A nanobody against a ModE-family regulator

The target is a putative ModE-family transcriptional regulator from Brevundimonas, possibly a single domain of it. The site is mostly helical, bordered by a stretch near the N-terminus.

Target sequence: MSDAPRLWFQIRIGEGRFGPGKAELLAHIRDTGSISAAARAMSMSYRRAWTLLDAVNALTGVPVVETERGGASGGGAKLTPRGEALLAAYEQLRAALDVTAASTLRDLAAMDPAGE

Starting nanobody: QVQLQESGGGSVQAGGSLTLSCAASGYTKRLYFSGWFRQAPGKENEGVAAISKSSSGITYADSVKGRFTISRDNAKDTVYLRMNSLKPEDTAIYYCASTSSYSGGGVGFDYWGQGTQVTVSS

Computed backbone of the complex, before any changes:
Amino acid sequence: MSDAPRLWFQIRIGEGRFGPGKAELLAHIRDTGSISAAARAMSMSYRRAWTLLDAVNALTGVPVVETERGGASGGGAKLTPRGEALLAAYEQLRAALDVTAASTLRDLAAMDPAGE
Amino acid sequence: QVQLQESGGGSVQAGGSLTLSCAASGYTKRLYFSGWFRQAPGKENEGVAAISKSSSGITYADSVKGRFTISRDNAKDTVYLRMNSLKPEDTAIYYCASTSSYSGGGVGFDYWGQGTQVTVSS
Repeated sequence: MSDAPRLWFQIRIGEGRFGPGKAELLAHIRDTGSISAAARAMSMSYRRAWTLLDAVNALTGVPVVETERGGASGGGAKLTPRGEALLAAYEQLRAALDVTAASTLRDLAAMDPAGE
Repeated sequence: QVQLQESGGGSVQAGGSLTLSCAASGYTKRLYFSGWFRQAPGKENEGVAAISKSSSGITYADSVKGRFTISRDNAKDTVYLRMNSLKPEDTAIYYCASTSSYSGGGVGFDYWGQGTQVTVSS
């Protein structure tokens, strides 16, 4: 199972990258309304979650998350319109890959590593 | 864990319609991506359609665009595939798949149904 070929992709935006970890963090924030809850869902510290969010904000040049109580405590959070758009773009690309990559990945899985 | 069960398969004449359902049970709240795949006799498994939990990500294989519609009802934890204008080449076992992971594509689905047969007669 862990040896089967799997797609892993990032979107390059300027000099930064938006990949599965950042996308998943945004999805958890959207679903839970809480940065603390999202961090726990991903088994990461709250500080690490904010490090990722700061990196995403740098990609867009604007905030991707709004906090409702102004605190770093993780209470009350939601995606901004830019955060929603970025996550939606990632999810659209992922859905396209889920459809188009299946046969290619299976062909790779059937290949002998020596090129047979 | 998650279990997926397809239903709605069967036999139809070319030009007919069927709707497939994929009901998820278990820990379903974090199923972020779902899709339909099919395997025809003597052919490779192929992706048919995929949908994200919010429905912001929807796509179709070129061979089914305009004829098939994927949708989901998150309250029922169910994903659907409405198939119109069916052709004999749509004959296959159809599988639904879902995952909670943003890593991987194509073969990155953690959970698979057992499949439902669709047969389209000319």

Numbering is sequential along each chain, and every replacement is in the binder. All structures and binding outcomes here are computed, with no experiment behind them. Each variant is compared with the current lead, initially the starting nanobody.

Would serine 52 to arginine, with serine 101 to valine, disrupt binding? Result: yes, predicted binding is severely disrupted. No reliable complex emerges. Ser52 in CDR2 hydrogen-bonds to the target's Glu91, where arginine may be too bulky, though the valine could also be responsible.

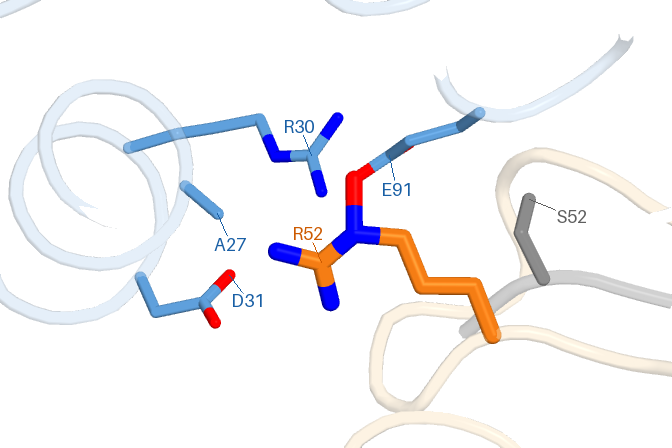
Serine 52 to arginine near the target's Asp31 and Glu91, with the old side chain gray, the new orange and target residues blue. The close-ups each come from a single predicted structure, whose polar contacts are dashed; some don't hold up in repeat predictions, and the text doesn't count them.

What do glycine 57 to glutamate and serine 100 to threonine do to binding? Result: predicted binding is greatly reduced. Glu57 presses against the target's Glu91, which loses hydrogen bonds from the binder's Ser52 and Ser56. Crowding or charge repulsion is plausible. Thr100 makes no lasting contact.

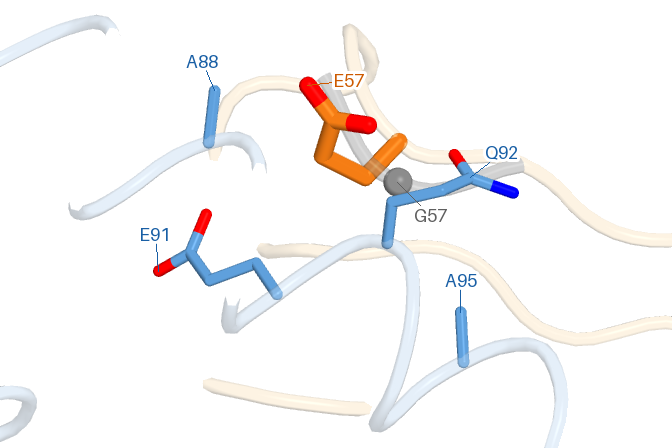
Glycine 57 to glutamate beside the target's Ala88, Glu91, Gln92 and Ala95.

If alanine 50 to proline and valine 107 to isoleucine were made, would binding suffer? Result: yes, it is expected to suffer. Ile107 keeps valine's contact with the target's Leu105. Pro50 touches more of the target, but the binder's Ile58 loses a backbone hydrogen bond, perhaps because proline distorts CDR2.

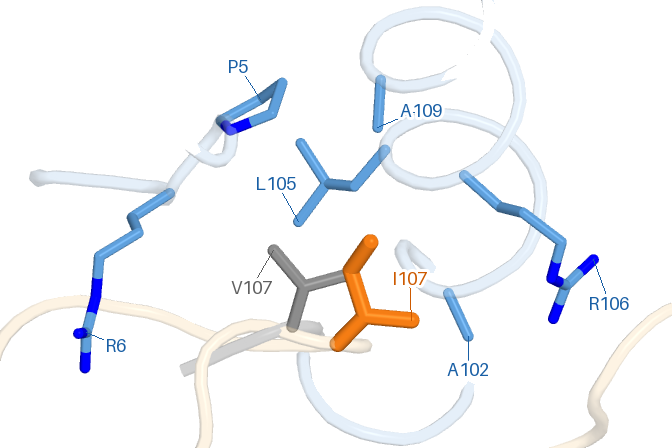
Valine 107 to isoleucine near the target's Ala102, Leu105 and Arg106.

With phenylalanine 33 to isoleucine and tyrosine 102 to glutamine, would the binder hold more firmly? Result: no, far less firmly, by prediction. Tyr102 in CDR3 lies against the target's Pro20, Ala23, Glu24, Ala27 and Tyr90 and hydrogen-bonds to Glu91. Gln102 keeps none of this, and Ile33 also loses the phenylalanine's contact with that glutamate.

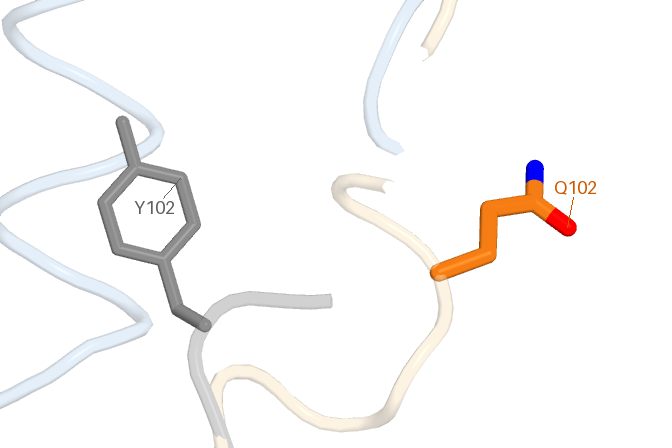
Tyrosine 102 to glutamine, with no target residue close enough to draw.

Would glycine 57 to leucine, with tyrosine 102 to glycine, disrupt binding? Result: yes, predicted binding falls sharply. The complex cannot be placed with confidence. Losing the ring and crowding CDR2 could each contribute.

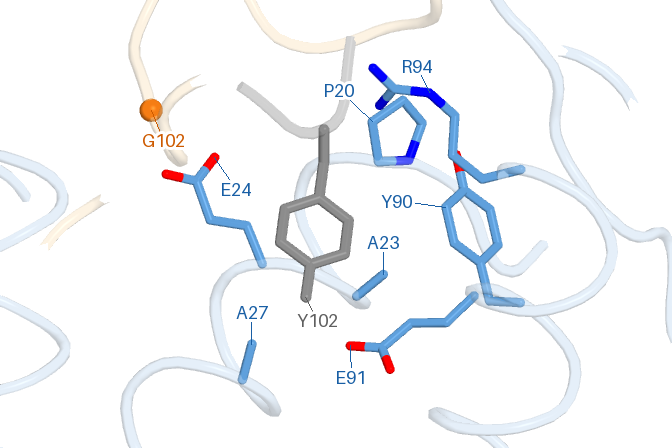
Tyrosine 102 to glycine, overlaid near the target's Pro20, Glu24, Tyr90 and Glu91.

How does binding respond to tyrosine 32 to phenylalanine and phenylalanine 33 to tyrosine? Result: predicted binding is reduced. In CDR1, Phe32 gives up hydrogen bonds to the target's His28 and Asp31. Tyr33 still rests on the target's Glu91 and Arg94, but its hydroxyl gains no bond.

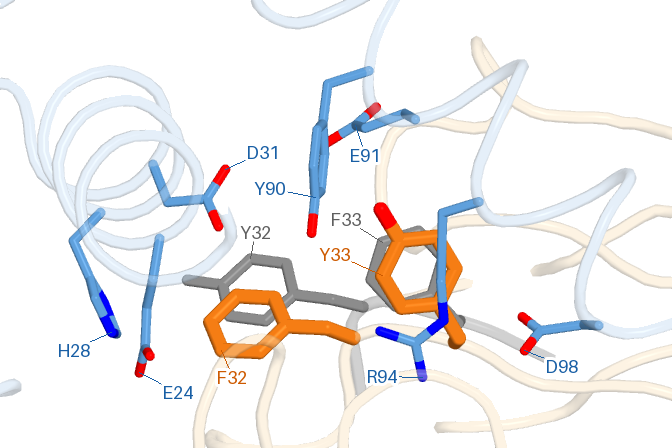
Tyrosine 32 to phenylalanine and phenylalanine 33 to tyrosine near the target's His28, Asp31, Glu91 and Arg94.

Would binding suffer from threonine 59 to isoleucine and tyrosine 102 to glycine? Result: yes, in the model it suffers. Ile59 adds contact with the target's Gln92, while Gly102 manages only a backbone bond to Glu24. The binder's Tyr32 now reaches the target's Glu91, apparently without making up for the missing ring.

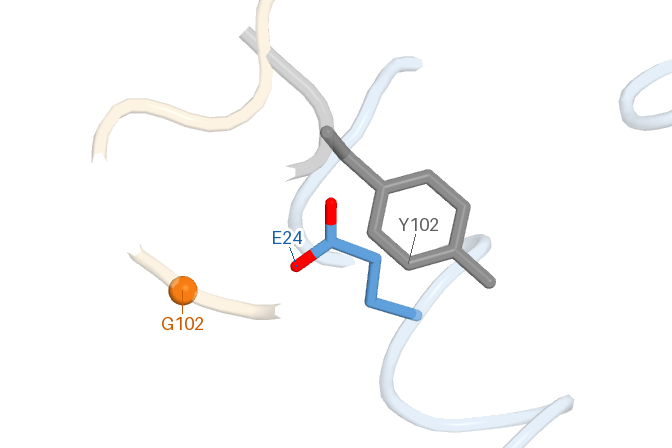
Tyrosine 102 to glycine beside the target's Glu24.

Would tyrosine 32 to threonine, threonine 99 to isoleucine and tyrosine 102 to serine give a firmer hold? Result: no, the predicted hold is weaker. Neither small side chain maintains its tyrosine's contacts, and Ile99 only grazes the target. The salt bridge from the binder's Lys53 to the target's Asp31 also goes.

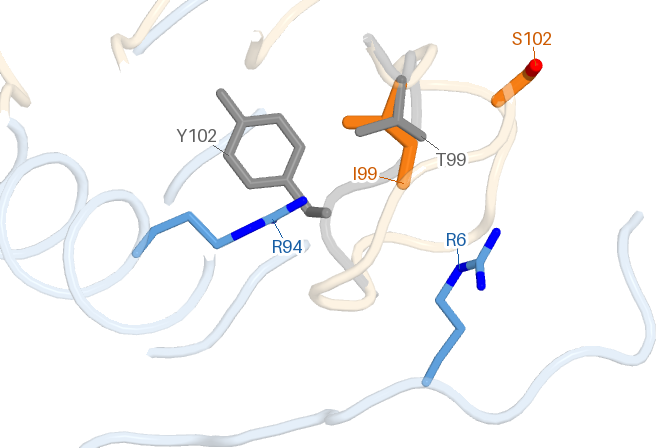
Tyrosine 102 to serine and threonine 99 to isoleucine, with the target's Arg6 and Arg94.

Would tyrosine 32 to phenylalanine, serine 101 to tyrosine and tyrosine 102 to asparagine disrupt binding? Result: no, they enhance predicted binding. Tyr101 takes over the ring's place against the target's Ala23, Glu24, Ala27 and Tyr90, including the hydrogen bond to Glu91. Asn102 makes little contact, and Phe32 stays against the target's Ala27 and His28. This suggests that filling the patch matters more than which position supplies the tyrosine. All three replacements enter the current lead.

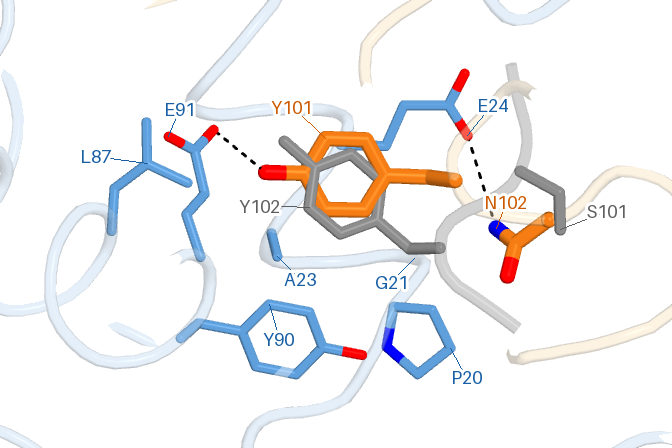
Serine 101 to tyrosine and tyrosine 102 to asparagine near the target's Ala23, Glu24, Tyr90 and Glu91.

What follows from lysine 53 to tyrosine and glycine 57 to methionine? Result: predicted binding is much reduced. No dependable binding mode appears. Tyrosine cannot form lysine's salt bridge to the target's Asp31, and methionine may not fit where glycine sits.

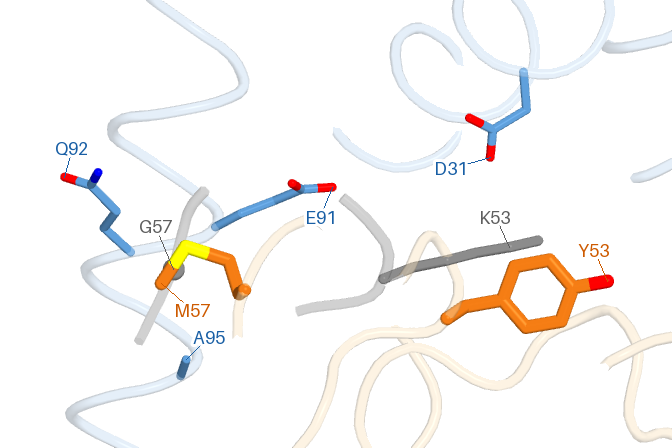
Lysine 53 to tyrosine and glycine 57 to methionine near the target's Asp31, Glu91 and Gln92.

If serine 54 to alanine, serine 56 to phenylalanine and glycine 108 to leucine were made, would binding suffer? Result: yes, predicted binding declines. Both serines' hydrogen bonds to the target's Glu91 vanish. Leu108 reaches the target's Leu105, but the binder's Val107 leaves the target's Leu7 and Phe9. Either loss could matter.

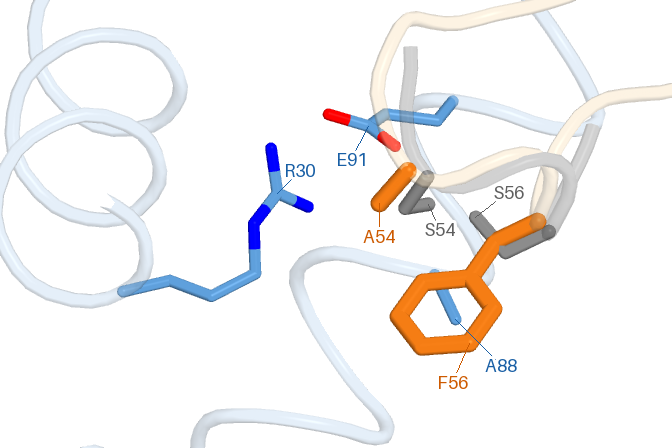
Serine 54 to alanine and serine 56 to phenylalanine near the target's Arg30, Ala88 and Glu91.

With serine 52 to glycine and threonine 59 to leucine, would the binder hold more firmly? Result: no, it is predicted to hold far less firmly. The pose becomes uncertain. Glycine removes a hydroxyl serving the target's Glu91, and leucine may sit poorly against Ala95, Ala96 and Val99.

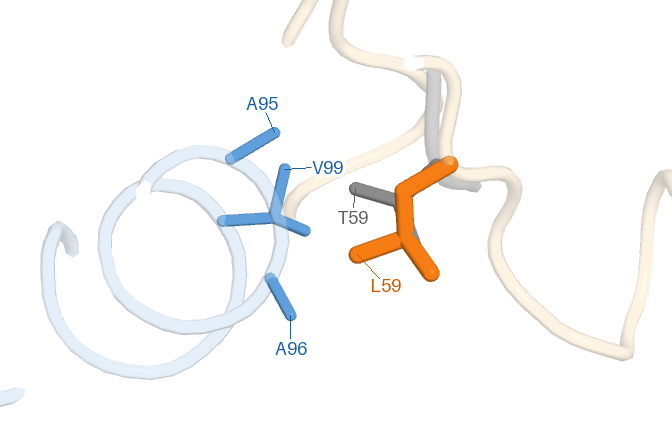
Threonine 59 to leucine beside the target's Ala95, Ala96 and Val99.

Would serine 100 to arginine, with glycine 104 to aspartate, disrupt binding? Result: no, modelled binding looks undisturbed. Asp104 trades a backbone bond to the target's Arg6 for a salt bridge, while Arg100 hardly engages. The binder's Val107 loses contact with the target's Arg94, possibly offsetting any gain. The current lead stays.

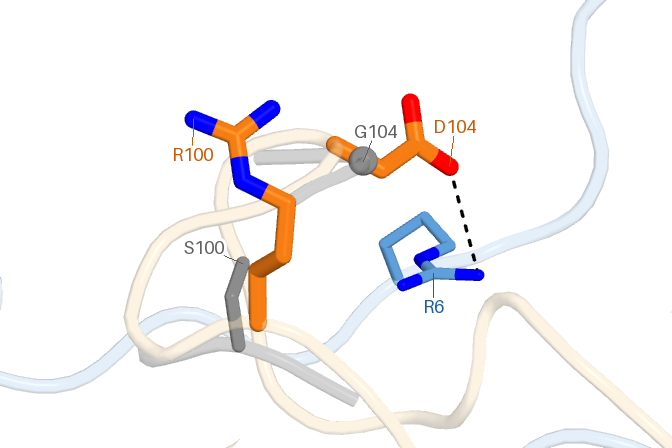
Glycine 104 to aspartate and serine 100 to arginine, with the target's Arg6.

What do serine 54 to glutamine, glycine 57 to glutamine and threonine 99 to leucine mean for binding? Result: predicted binding drops steeply. No convincing complex forms. Two longer CDR2 side chains may crowd the target's Glu91, though the leucine's share is unknown.

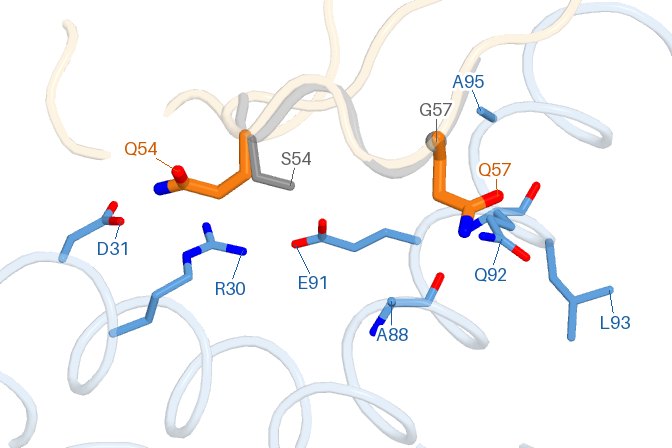
Serine 54 to glutamine and glycine 57 to glutamine, overlaid near the target's Arg30, Glu91 and Gln92.

Would binding suffer from glycine 105 to leucine, valine 107 to glycine and glycine 108 to alanine? Result: no, it is expected to hold steady. Gly107 gives up valine's packing against the target's Leu7, Phe9 and Arg94, but the new leucine covers those residues and Trp8. Ala108 stays clear. One hydrophobic side chain seems to stand in for another, and the current lead is retained.

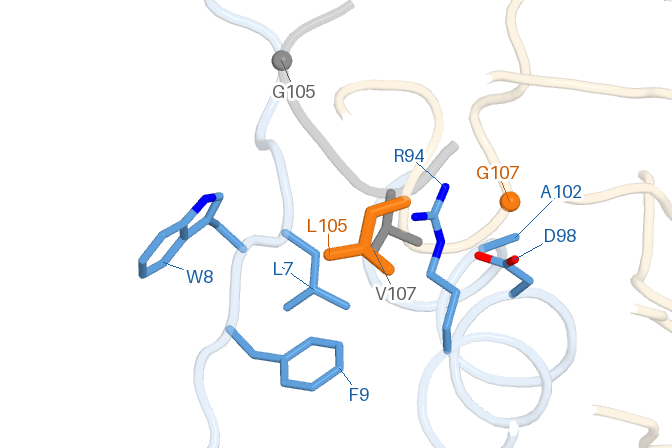
Glycine 105 to leucine and valine 107 to glycine near the target's Leu7, Trp8, Phe9 and Arg94.

Would glycine 104 to serine and glycine 105 to leucine give a firmer hold? Result: yes, the predicted hold is firmer. Ser104 keeps the backbone bond to the target's Arg6, and with the binder's Val107 present, the leucine only brushes the target. The contacts do not explain the gain, though replacing two glycines may stiffen CDR3. Both join the current lead.

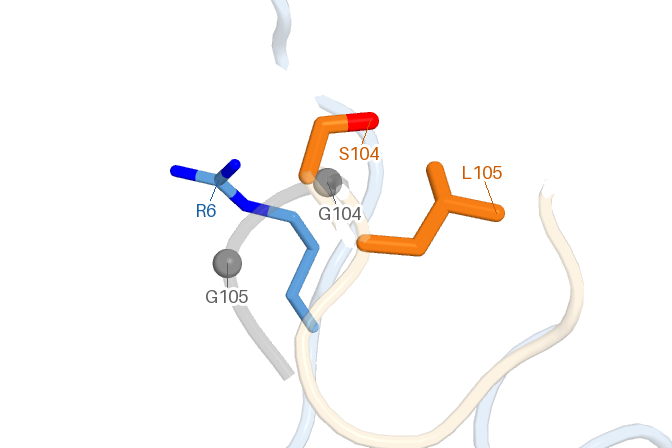
Glycine 104 to serine and glycine 105 to leucine, with the target's Arg6.

Would phenylalanine 33 to asparagine, with glycine 57 to asparagine, disrupt binding? Result: yes, predicted binding is badly disrupted. No trustworthy pose remains. The ring against the target's Glu91 and Arg94 is gone, and position 57 again carries a side chain where space may be tight.

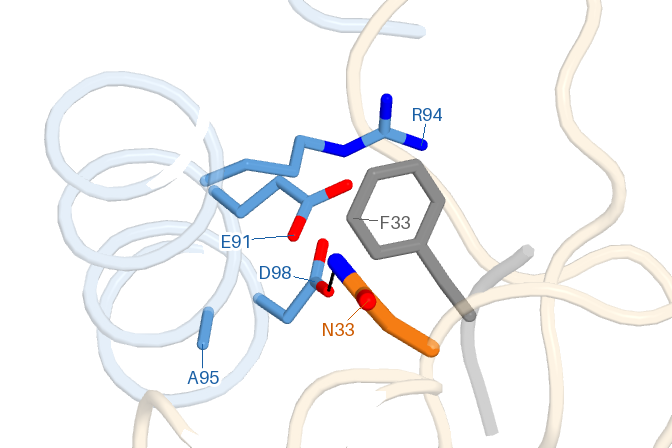
Phenylalanine 33 to asparagine near the target's Glu91, Arg94, Ala95 and Asp98.

How does binding respond to asparagine 102 to glutamine and glycine 108 to alanine? Result: predicted binding is enhanced. Where asparagine had no stable contact, the longer Gln102 reaches the target's Pro20 and Gly21 and hydrogen-bonds to Glu24. Ala108 loses a backbone bond to the target's Arg94. Glutamine, which accompanied a large loss earlier, plausibly suits this position once the binder's Tyr101 supplies the ring. Both replacements are kept.

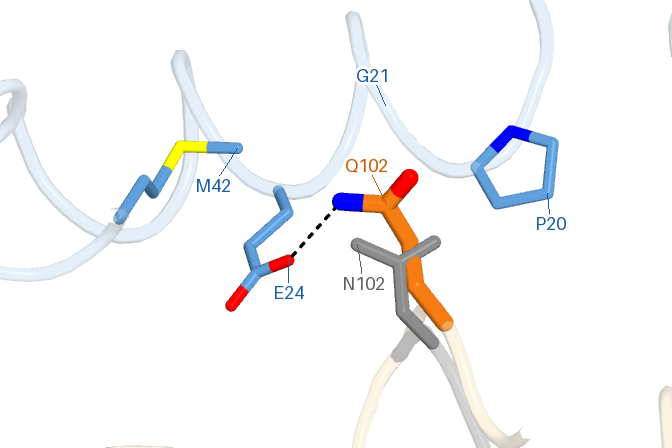
Asparagine 102 to glutamine beside the target's Pro20, Gly21, Glu24 and Met42.

That variant is the best overall, with a confidently modelled interface and far better predicted binding than the start. It carries Phe32, Tyr101, Gln102, Ser104, Leu105 and Ala108.

Final nanobody: QVQLQESGGGSVQAGGSLTLSCAASGYTKRLFFSGWFRQAPGKENEGVAAISKSSSGITYADSVKGRFTISRDNAKDTVYLRMNSLKPEDTAIYYCASTSYQSSLGVAFDYWGQGTQVTVSS

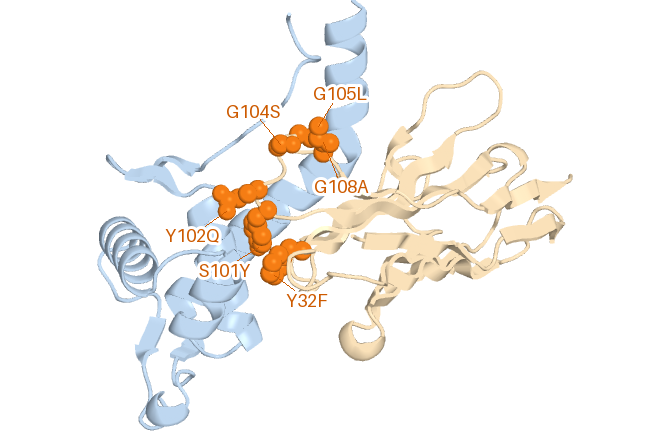
The final complex, with the target pale blue, the binder pale orange and side chains that differ from the start as orange spheres.

So what does this target want? Since replacements always came in groups, the lessons are inferences. The predictions favor a CDR3 tyrosine, best at 101, against the target's Ala23, Ala27 and Tyr90 and bonded to Glu91, with glutamine at 102 reaching Glu24. They favor a hydrophobic side chain, here Val107, on the target's Leu7 and Phe9, along with Ser104 and Leu105 in the same binder loop. They also favor aromatic rings at binder positions 32 and 33, small hydroxyls at 52 and 54 for the target's Glu91, and lysine at 53 for its Asp31.

The predictions argue against removing the CDR3 tyrosine without supplying another, and against crowding CDR2. Every variant that replaced the binder's Gly57 fares far worse in the models.